# Designing an antibody Fv against a Xanthomonas MafI family immunity protein

The target, a MafI family immunity protein from Xanthomonas: MSEVNKTFAKVIANFCNFLEFSDAKVVDQDAAVQMMEQLAFELQELPDIERVLLCSDLVSESLNYEGEVADFVKNLPSSLGLNE

The starting Fv, numbered sequentially along its heavy (H:) and light (L:) chains, with target residues left unprefixed throughout: VH: QVQLVQSGAEVKKPGASVKVSCKASGYNFNILVISWVRQAPGQGIEWMGWIEAHKGKTNYAQKVQGRVTMTTDRSTSTAYMDLRSLRSDDTAVYYCARESNLGGYFSLGPLGLPVWGQGTTVTVSS VL: DVVMTQSPLSLPVTLGQPASISCRSSQSLVDSRGINLLNWFQQRPGQSPRRLIYKASNRASGVPDRFSGSGSGTDFTLKISRVEAEDVGFYYCMQDLQLPFTFGGGTKVEIK

Modelled complex:
């Protein structure tokens, strides 16, 4: 498993966590959704093999979190429309 | 912020067709999902379908299936709704509205149609 | 199709007093994560609808805090804590859990 792919999963998870869990006073929720839509669009353009590998790395990355945040990261493949 | 500007009012006879445009600005058009809804005079709001701007994938409400075609022109950032075989009960204000195509599993989607066009009045009368 | 039923159909209110609008769905609006996919819109006279509340209780950006949403499952409420003159118009609930998206019949709020 590529170190680059693991790093991308960490970066994606960290940015998504920031967008999802920030207080509305820090990040406007409509703006957060717009950024997440753009992220989902770009990731859905990945070749199938790379997209599957990213999804696996995101699920693995969820083990580095606890509670609600871990559940959110674990389900990022589904939430970003990558499971197809 | 995304803005949606629609084409002007139309008057049509029964049996004709109408094509309403919805020009988007202030956002990357390719990542938009555009819903079309309509509101008949003195009546509620009816969802007609949506189109993904990038792939052109559509989903039409059963009630208008077979009479509606939704398309996009990515070079002009414009979505279109073409309704054929018009009847008097198609008289309504037609709106485009953006929606999220994110999975509904998390708090970031769906968004409940956050941005609407100004509406296009279509009158079908003999 | 999910049927959305609003009450009352007409709601005359006194300025400065609270108002409450009910929306009931024919089936649960709870998604697989336990989120209620119920939204509220305001339509002022001559204008397009404006999102007020999404996911049952979240105020949209720019919506005054006198508006609040509550409820779960099949029963939802929009409240205006102190009605102002600018709140006149129609209010609609909408579900976006499943296609086709469906709206309530609307509630007309007017100053008596």
């Amino acid at each position: 498993m590529s170190e680059v792919n693991k790093t991308f999963a960490k970066v994606i998870a960290n940015f998504c966590n920031f967008l999802e869990f920030s207080d509305a006073k820090v990040v406007d929720q409509d703006a957060a959704v717009q950024m997440m839509e753009q992220l989902a669009f770009e990731l859905q353009e990945l070749p199938d093999i790379e997209r599957v590998l990213l999804c696996s790395d995101l699920v693995s990355e969820s083990l580095n979190y606890e509670g609600e945040v871990a559940d959110f990261v674990k389900n990022l493949p589904s939430s970003l429309g990558l499971n197809e | 912020q995304v803005q949606l500007v629609q084409s002007g009012a139309e008057v049509k006879k029964p049996g004709a067709s109408v094509k309403v445009s919805c020009k988007a600005s202030g956002y990357n058009f390719n990542i938009l999902v555009i819903s079309w809804v309509r509101q008949a005079p003195g009546q509620g709001i009816e969802w007609m379908g949506w189109i993904e701007a990038h792939k052109g994938k559509t989903n039409y409400a059963q009630k208008v299936q077979g009479r509606v075609t939704m398309t996009t022109d990515r070079s002009t950032s414009t979505a279109y709704m073409d309704l054929r075989s018009l009847r008097s009960d198609d008289t309504a204000v037609y709106y485009c509205a953006r929606e999220s195509n994110l999975g509904g599993y998390f708090s970031l989607g769906p968004l409940g149609l956050p941005v609407w066009g100004q509406g296009t009045t279509v009158t079908v009368s003999s | 199709d999910v049927v959305m039923t609003q009450s009352p159909l007409s709601l005359p209110v006194t300025l400065g007093q609270p108002a409450s609008i009910s929306c009931r769905s024919s089936q649960s609006l709870v998604d697989s994560r336990g989120i209620n996919l119920l939204n509220w819109f305001q339509q002022r006279p001559g204008q397009s609808p404006r999102r007020l509340i999404y996911k049952a209780s979240n105020r949209a950006s720019g919506v005054p805090d006198r508006f609040s949403g509550s409820g779960s499952g099949t029963d939802f409420t929009l409240k205006i804590s102190r009605v102002e003159a600018e709140d006149v118009g129609f209010y609609y609930c909408m579900q976006d859990l499943q296609l086709p998206f469906t709206f309530g019949g609307g509630t007309k709020v007017e100053i008596k």

All structures and binding effects here are computed, so however plausible they seem, they are unmeasured predictions.

## CDR-H3 and the target's helices

What does H:R98→Y/H:L102→D/H:F106→I do to the starting design? Computed binding goes down, and the variant cannot be placed reliably. Originally, H:R98 forms a salt bridge with E37, H:L102 lies against V33, M36 and E37, and H:F106 meets F72 and S79. Removing a positive charge and adding a negative one near E37 is plausibly unfavorable, though no single edit can be blamed.

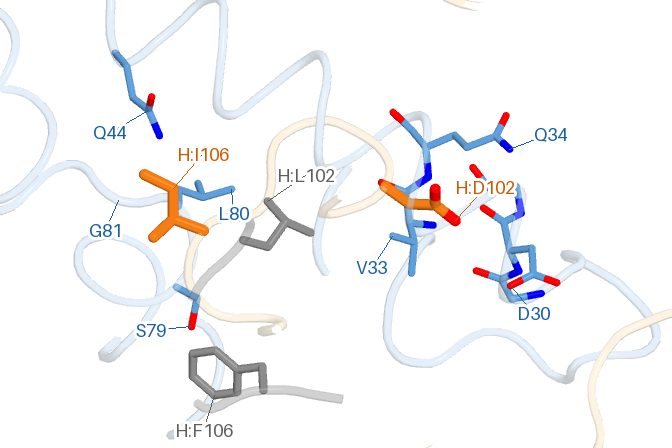
H:F106→I/H:L102→D is overlaid on the earlier pose near V33, Q34 and S79, with old side chains gray, new ones orange and target residues blue. These views use one predicted model apiece and draw its polar contacts as dashes; the description keeps to bonds found in a majority of the models.

How does H:R98→Q/H:F106→Y/H:L108→S compare? It ranks worse than the start, which remains the incumbent. Glutamine cannot form the E37 salt bridge, and serine has little to offer the nonpolar A32, V33 and M36 that H:L108 covers. With no dependable pose for the variant, these explanations are inferences.

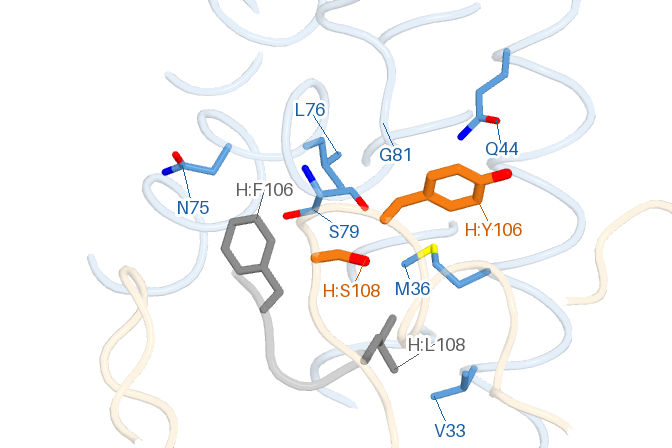
H:F106→Y/H:L108→S is overlaid on the earlier pose near V33, M36, N75 and S79.

What follows from H:G103→K/H:L108→F? The predicted effect is positive, and both edits pass into the new incumbent. H:K103 makes a backbone-to-backbone hydrogen bond with S79, where glycine had no stable contact. H:F108 keeps leucine's partners, A32, V33 and M36, and its broader ring also reaches Q29. Either change could account for the gain.

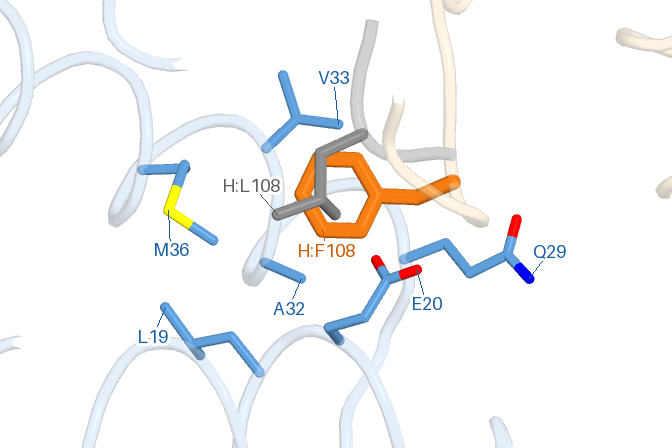
H:L108→F is shown with L19, E20, Q29, A32, V33 and M36.

What happens with H:F106→I/H:F108→R? The pair is predicted to be tolerated, leaving the incumbent in place. Isoleucine retains the contacts with M36, F72 and S79. Arginine leaves the ring's patch around V33 and hydrogen-bonds to the backbone of L19, E20, S22 and V27, perhaps replacing lost nonpolar contact with polar bonds.

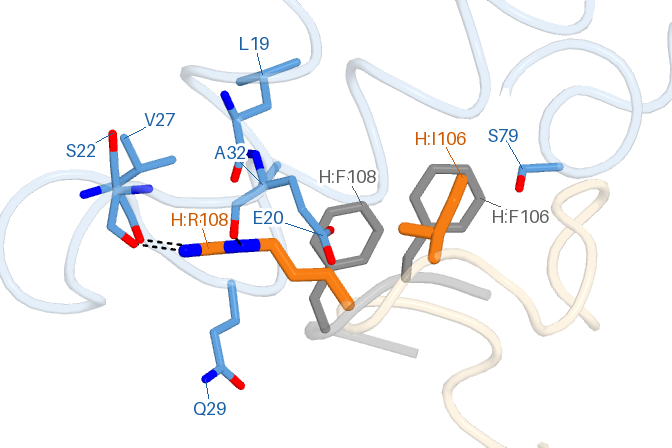
H:F106→I/H:F108→R is shown with L19, E20, S22, V27 and S79.

And H:H54→K/H:F106→N/H:F108→H? Computed binding stays about level, so none is kept. In CDR-H2, lysine still touches F41, turns the E45 hydrogen bond into a salt bridge and bonds to Q44. H:N106 retains only F72. H:H108 gives up Q29 and M36 but hydrogen-bonds to E20 and the L19 backbone. Gains and losses may cancel.

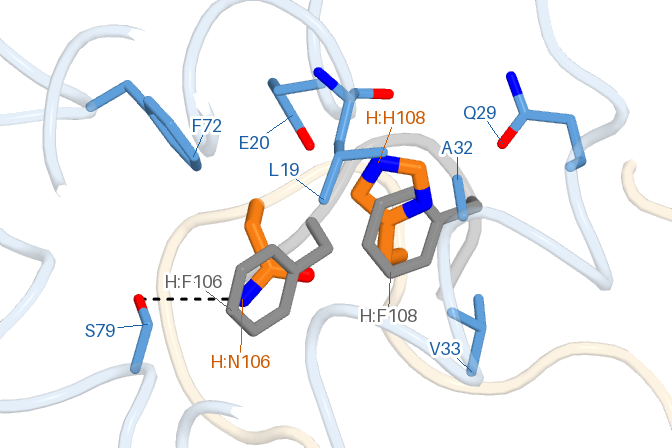
H:F106→N/H:F108→H is shown with L19, E20, A32, V33 and F72.

## The surfaces around E20, E37 and F41

How does H:S107→V/L:Y54→D/L:N58→Y fare? It ranks alongside the incumbent, which stays. Valine has no hydroxyl and loses some of serine's hydrogen bonding to E20, but still bonds through its backbone and rests against that residue. L:D54 loses tyrosine's hydrogen bond to Q29, and neither residue at L:58 holds a contact. A new salt bridge from H:K55 to E45 may compensate.

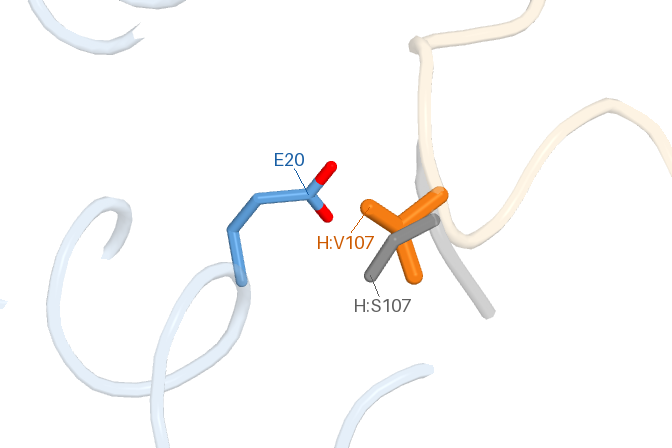
H:S107→V is shown beside E20.

Does H:I31→L/H:F108→Y change the picture? The predicted effect is neutral, and the incumbent holds. In CDR-H1, leucine meets E37, Q38 and F41 just as its isomer does. H:Y108 keeps Q29 and V33 but trades A32 and M36 for E20, possibly because its hydroxyl favors more polar surroundings.

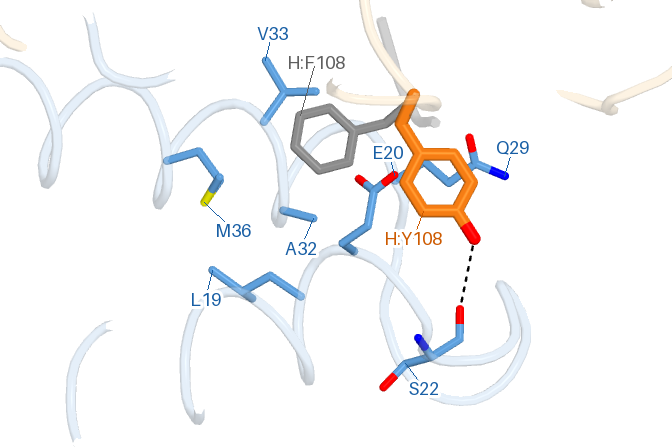
H:F108→Y is shown with E20, Q29, A32, V33 and M36.

What comes of H:N101→I/H:F108→T? Both are predicted to be tolerated together, without being adopted. The small threonine keeps only V33. Meanwhile H:I101 moves from asparagine's partner, E37, to the nonpolar A40 and F41, and L:R33 gains a salt bridge with E20. These additions may make up for the missing ring.

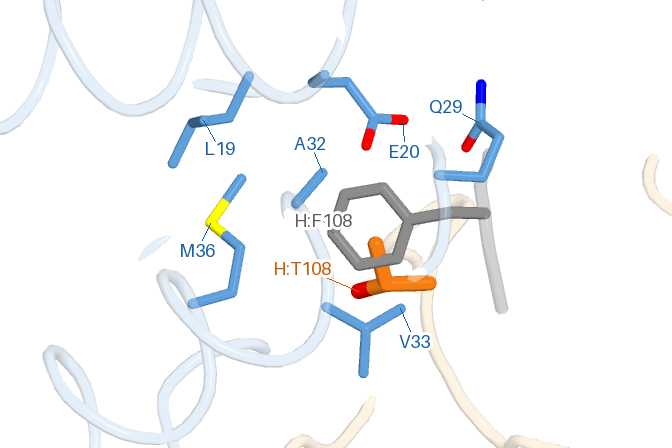
H:F108→T is shown with Q29, A32, V33 and M36.

Where does H:Y27→F/H:L102→N/H:L111→I rank? About even with the incumbent, which is retained. The pose shifts, H:F27 loses tyrosine's hydrogen bonds to E37 and the Q34 backbone, and H:N102 leaves M36 and E37. H:I111 adds Q29 and D30 to its V33 contact. The contacts do not readily explain why so much loss costs so little.

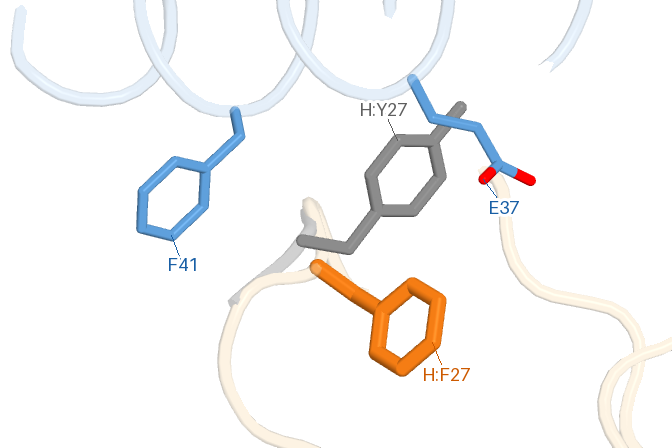
H:Y27→F is shown near E37 and F41, with the old binder overlaid on the new pose.

## The patches around S79 and Q29

What is the effect of H:H54→N/H:Y105→L? Computed binding hardly moves, and the incumbent is unchanged. Asparagine gives up histidine's contacts with F41 and E45 and only grazes Q44. H:L105 settles against N75, where tyrosine merely brushed E20, F72 and S79, while H:F106 picks up L76 and L80. Contact gained on one side may balance contact lost on the other.

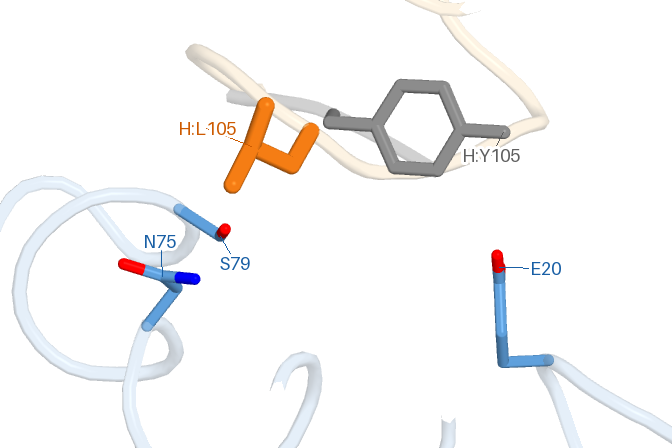
H:Y105→L is shown with E20, N75 and S79.

What about H:K103→P/H:Y105→P/L:N58→Y? Computed binding goes up sharply, and all three edits enter the incumbent. H:P103 replaces lysine's backbone bond to S79 with close contact along S79, L80 and G81, while H:P105 only skims S79. L:Y58 now reaches A24 and Q29, and H:F108 gains L19.

Proline restricts the backbone, so the pair may hold CDR-H3 in a shape that fits. The same L:N58→Y edit made no contact earlier, suggesting that its role depends on the rest of the design. None of the three is tested alone.

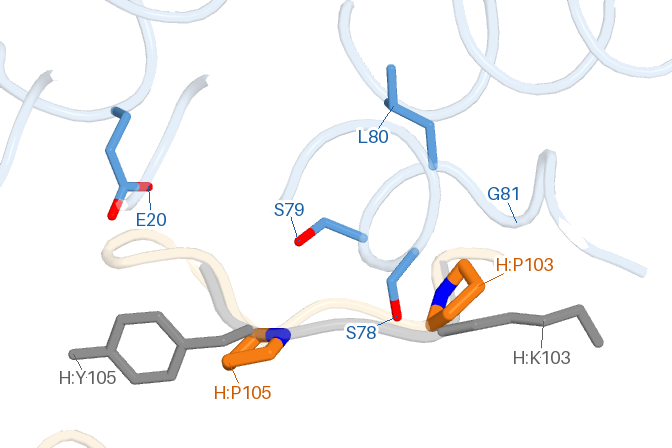
H:K103→P/H:Y105→P is shown with S78, S79, L80 and G81.

How does this incumbent respond to H:F108→W/L:Y54→S? The predicted effect is strongly negative, so both edits are dropped. Tryptophan keeps Q29, A32, V33 and M36 and bonds to the L19 backbone, but no longer nestles against L19 and E20. L:S54 scarcely reaches Q29, which tyrosine rested on, and H:P103 loses L80. The bulkier ring may disturb the loop, or the shortened light-chain residue may be responsible.

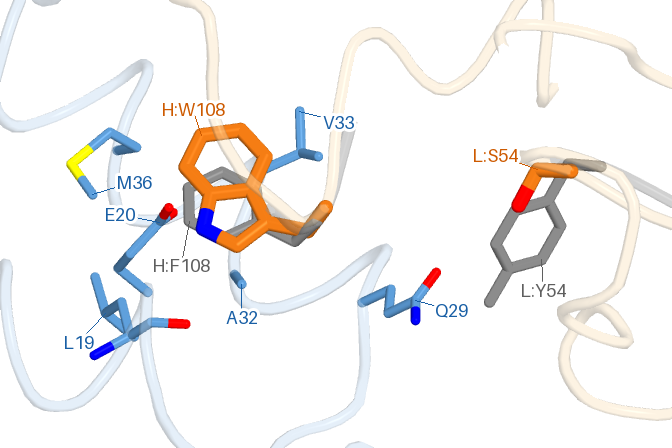
H:F108→W/L:Y54→S is shown with L19, E20, Q29, V33 and M36.

What does H:S100→L/H:F108→L/L:Y54→F bring? It ranks much worse and is set aside. H:L100 engages D30, V33 and Q34, where serine made only glancing contact, and L:F54 preserves the Q29 contact. However, H:L108 covers only A32 and V33, and both H:P103 and H:F106 lose S79. Since threonine at H:108 was tolerated earlier, any need for the ring probably depends on the surrounding loop.

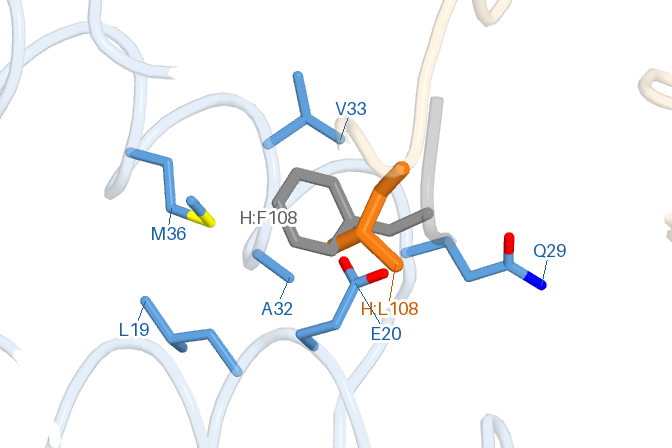
H:F108→L is shown with L19, E20, Q29, A32, V33 and M36.

## The acidic residues E37 and D30

What happens under H:R98→Y/L:Y54→M? The pair is predicted to be highly damaging, and the incumbent stands. H:Y98 touches and hydrogen-bonds to E37 but cannot supply arginine's positive charge. L:M54 loses Q29, and H:P103 comes away from S79 and L80. A neutral hydrogen bond may be a poor substitute for the salt bridge, although the light-chain edit could also contribute.

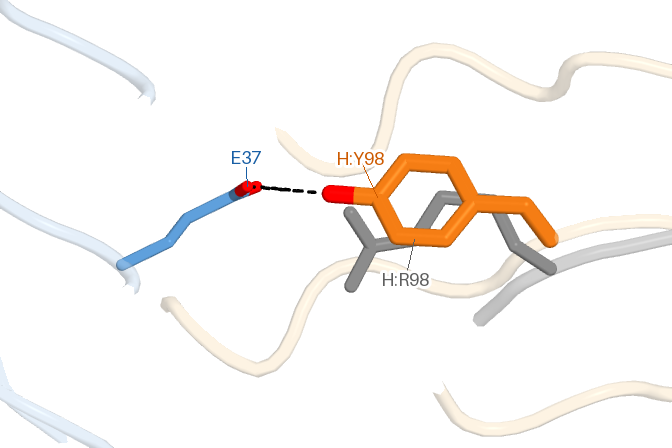
H:R98→Y is shown beside E37, with the old binder overlaid on the new pose.

How does H:N101→Y/H:P103→K turn out? Computed binding goes down steeply, so neither edit stays. The pose shifts, and H:Y101 loses asparagine's backbone bond to E37, only brushing Q44. Lysine makes slight contact with S78 and S79 in place of proline's fit along S79, L80 and G81. This is consistent with proline shaping the loop, but the bulky tyrosine may displace it too.

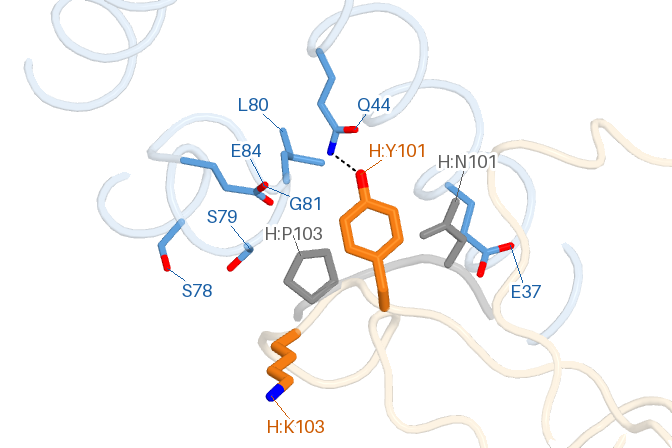
H:N101→Y/H:P103→K is shown with E37, Q44, S78, S79, L80 and G81.

What is the result of H:E99→N/L:Y54→R? It is predicted to be advantageous and becomes the incumbent. Where the framework tyrosine simply rested on Q29, L:R54 bonds to the Q29 backbone and forms a salt bridge with D30. H:N99 only grazes E37, but replaces a glutamate that had no stable contact, removing a negative charge near that acid. L:Y58 also gains a hydrogen bond to D28. Both edits plausibly improve the charge match with this acidic surface.

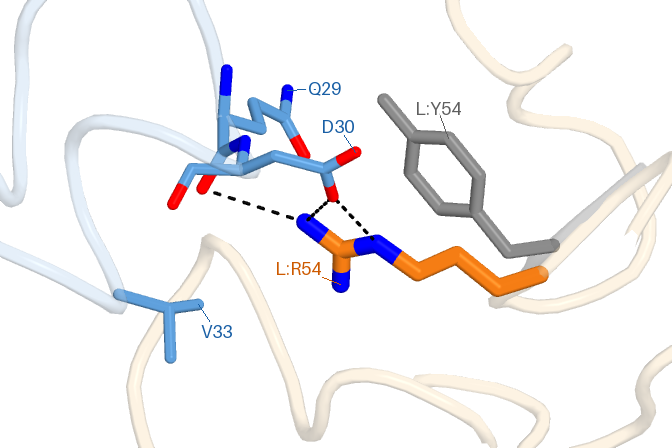
L:Y54→R is shown with Q29, D30 and V33.

And H:R98→Y/H:L111→S in this setting? The variant ranks far worse and is discarded. Tyrosine again exchanges the E37 salt bridge for a hydrogen bond, while the short, polar serine loses leucine's contacts with D30 and V33. Every variant that replaces H:R98 ranks worse, which suggests its charge matters, though it is never edited alone.

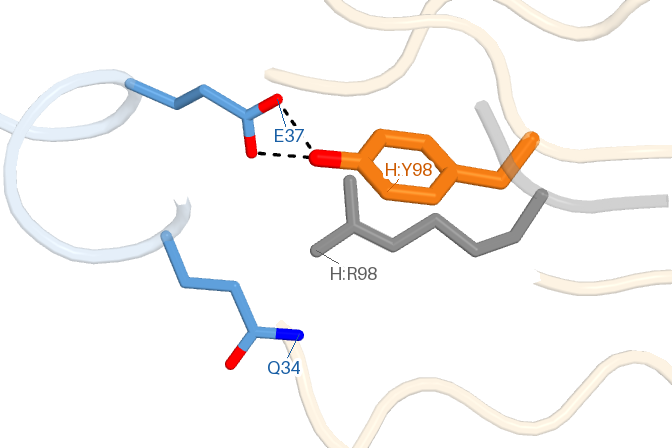
H:R98→Y is shown with Q34 and E37.

What does H:Y27→T/L:Y58→K do? Its predicted effect is severely negative, and the incumbent is kept. H:Y27 lies along Q34, E37 and Q38 and hydrogen-bonds to each, whereas threonine bonds only to Q34. L:K58 holds no contact, losing tyrosine's bonds to D28 and the Q29 backbone, so a positive charge near an acid is apparently not enough. Either lost ring could explain the drop, although the earlier variant with phenylalanine at H:27 was tolerated.

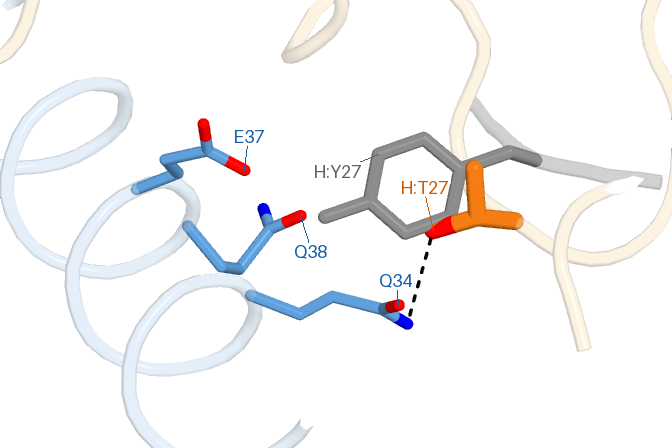
H:Y27→T is shown with Q34, E37 and Q38.

## What the target asks of a binder

The best design carries H:E99→N/H:G103→P/H:Y105→P/H:L108→F/L:Y54→R/L:N58→Y. It ranks far better than the start, and its modelled interface is confident.

Its sequence: VH: QVQLVQSGAEVKKPGASVKVSCKASGYNFNILVISWVRQAPGQGIEWMGWIEAHKGKTNYAQKVQGRVTMTTDRSTSTAYMDLRSLRSDDTAVYYCARNSNLPGPFSFGPLGLPVWGQGTTVTVSS VL: DVVMTQSPLSLPVTLGQPASISCRSSQSLVDSRGINLLNWFQQRPGQSPRRLIRKASYRASGVPDRFSGSGSGTDFTLKISRVEAEDVGFYYCMQDLQLPFTFGGGTKVEIK

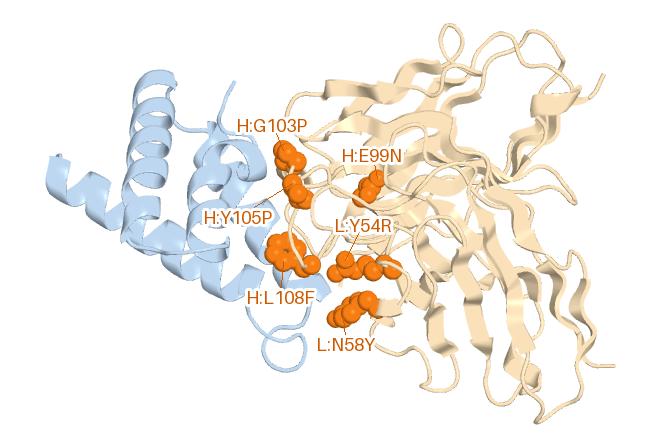
The whole final complex is shown with the target pale blue, the binder pale orange and side chains that differ from the start as orange spheres.

The predictions favor positive charges placed where they can pair with the target's acids: H:R98 with E37, L:R51 and L:R54 with D30, and L:R33 with E20. Hydrogen bonds support these pairs, from H:Y27 and H:S100 to E37, from H:S107 to E20, and from L:Y58 to D28 and Q29.

Between the acids, the models favor nonpolar side chains. H:F108 spans L19, A32, V33 and M36, flanked by H:L102 on M36 and H:L111 on V33. H:F106 covers M36 and F72, and H:I31 meets F41, with isoleucine and leucine, respectively, tolerated at those two binder positions in earlier variants. Prolines at H:103 and H:105 accompany the largest gain, probably by shaping the loop against S79, L80 and G81.

The predictions argue against neutralizing H:R98, adding negative charge near E37, shrinking H:Y27 or H:L111, and replacing H:P103 or L:Y58. Once the prolines are present, they also disfavor tryptophan or leucine at H:108. Each of these cautions comes from combined edits, so the responsibility of any one position remains an inference.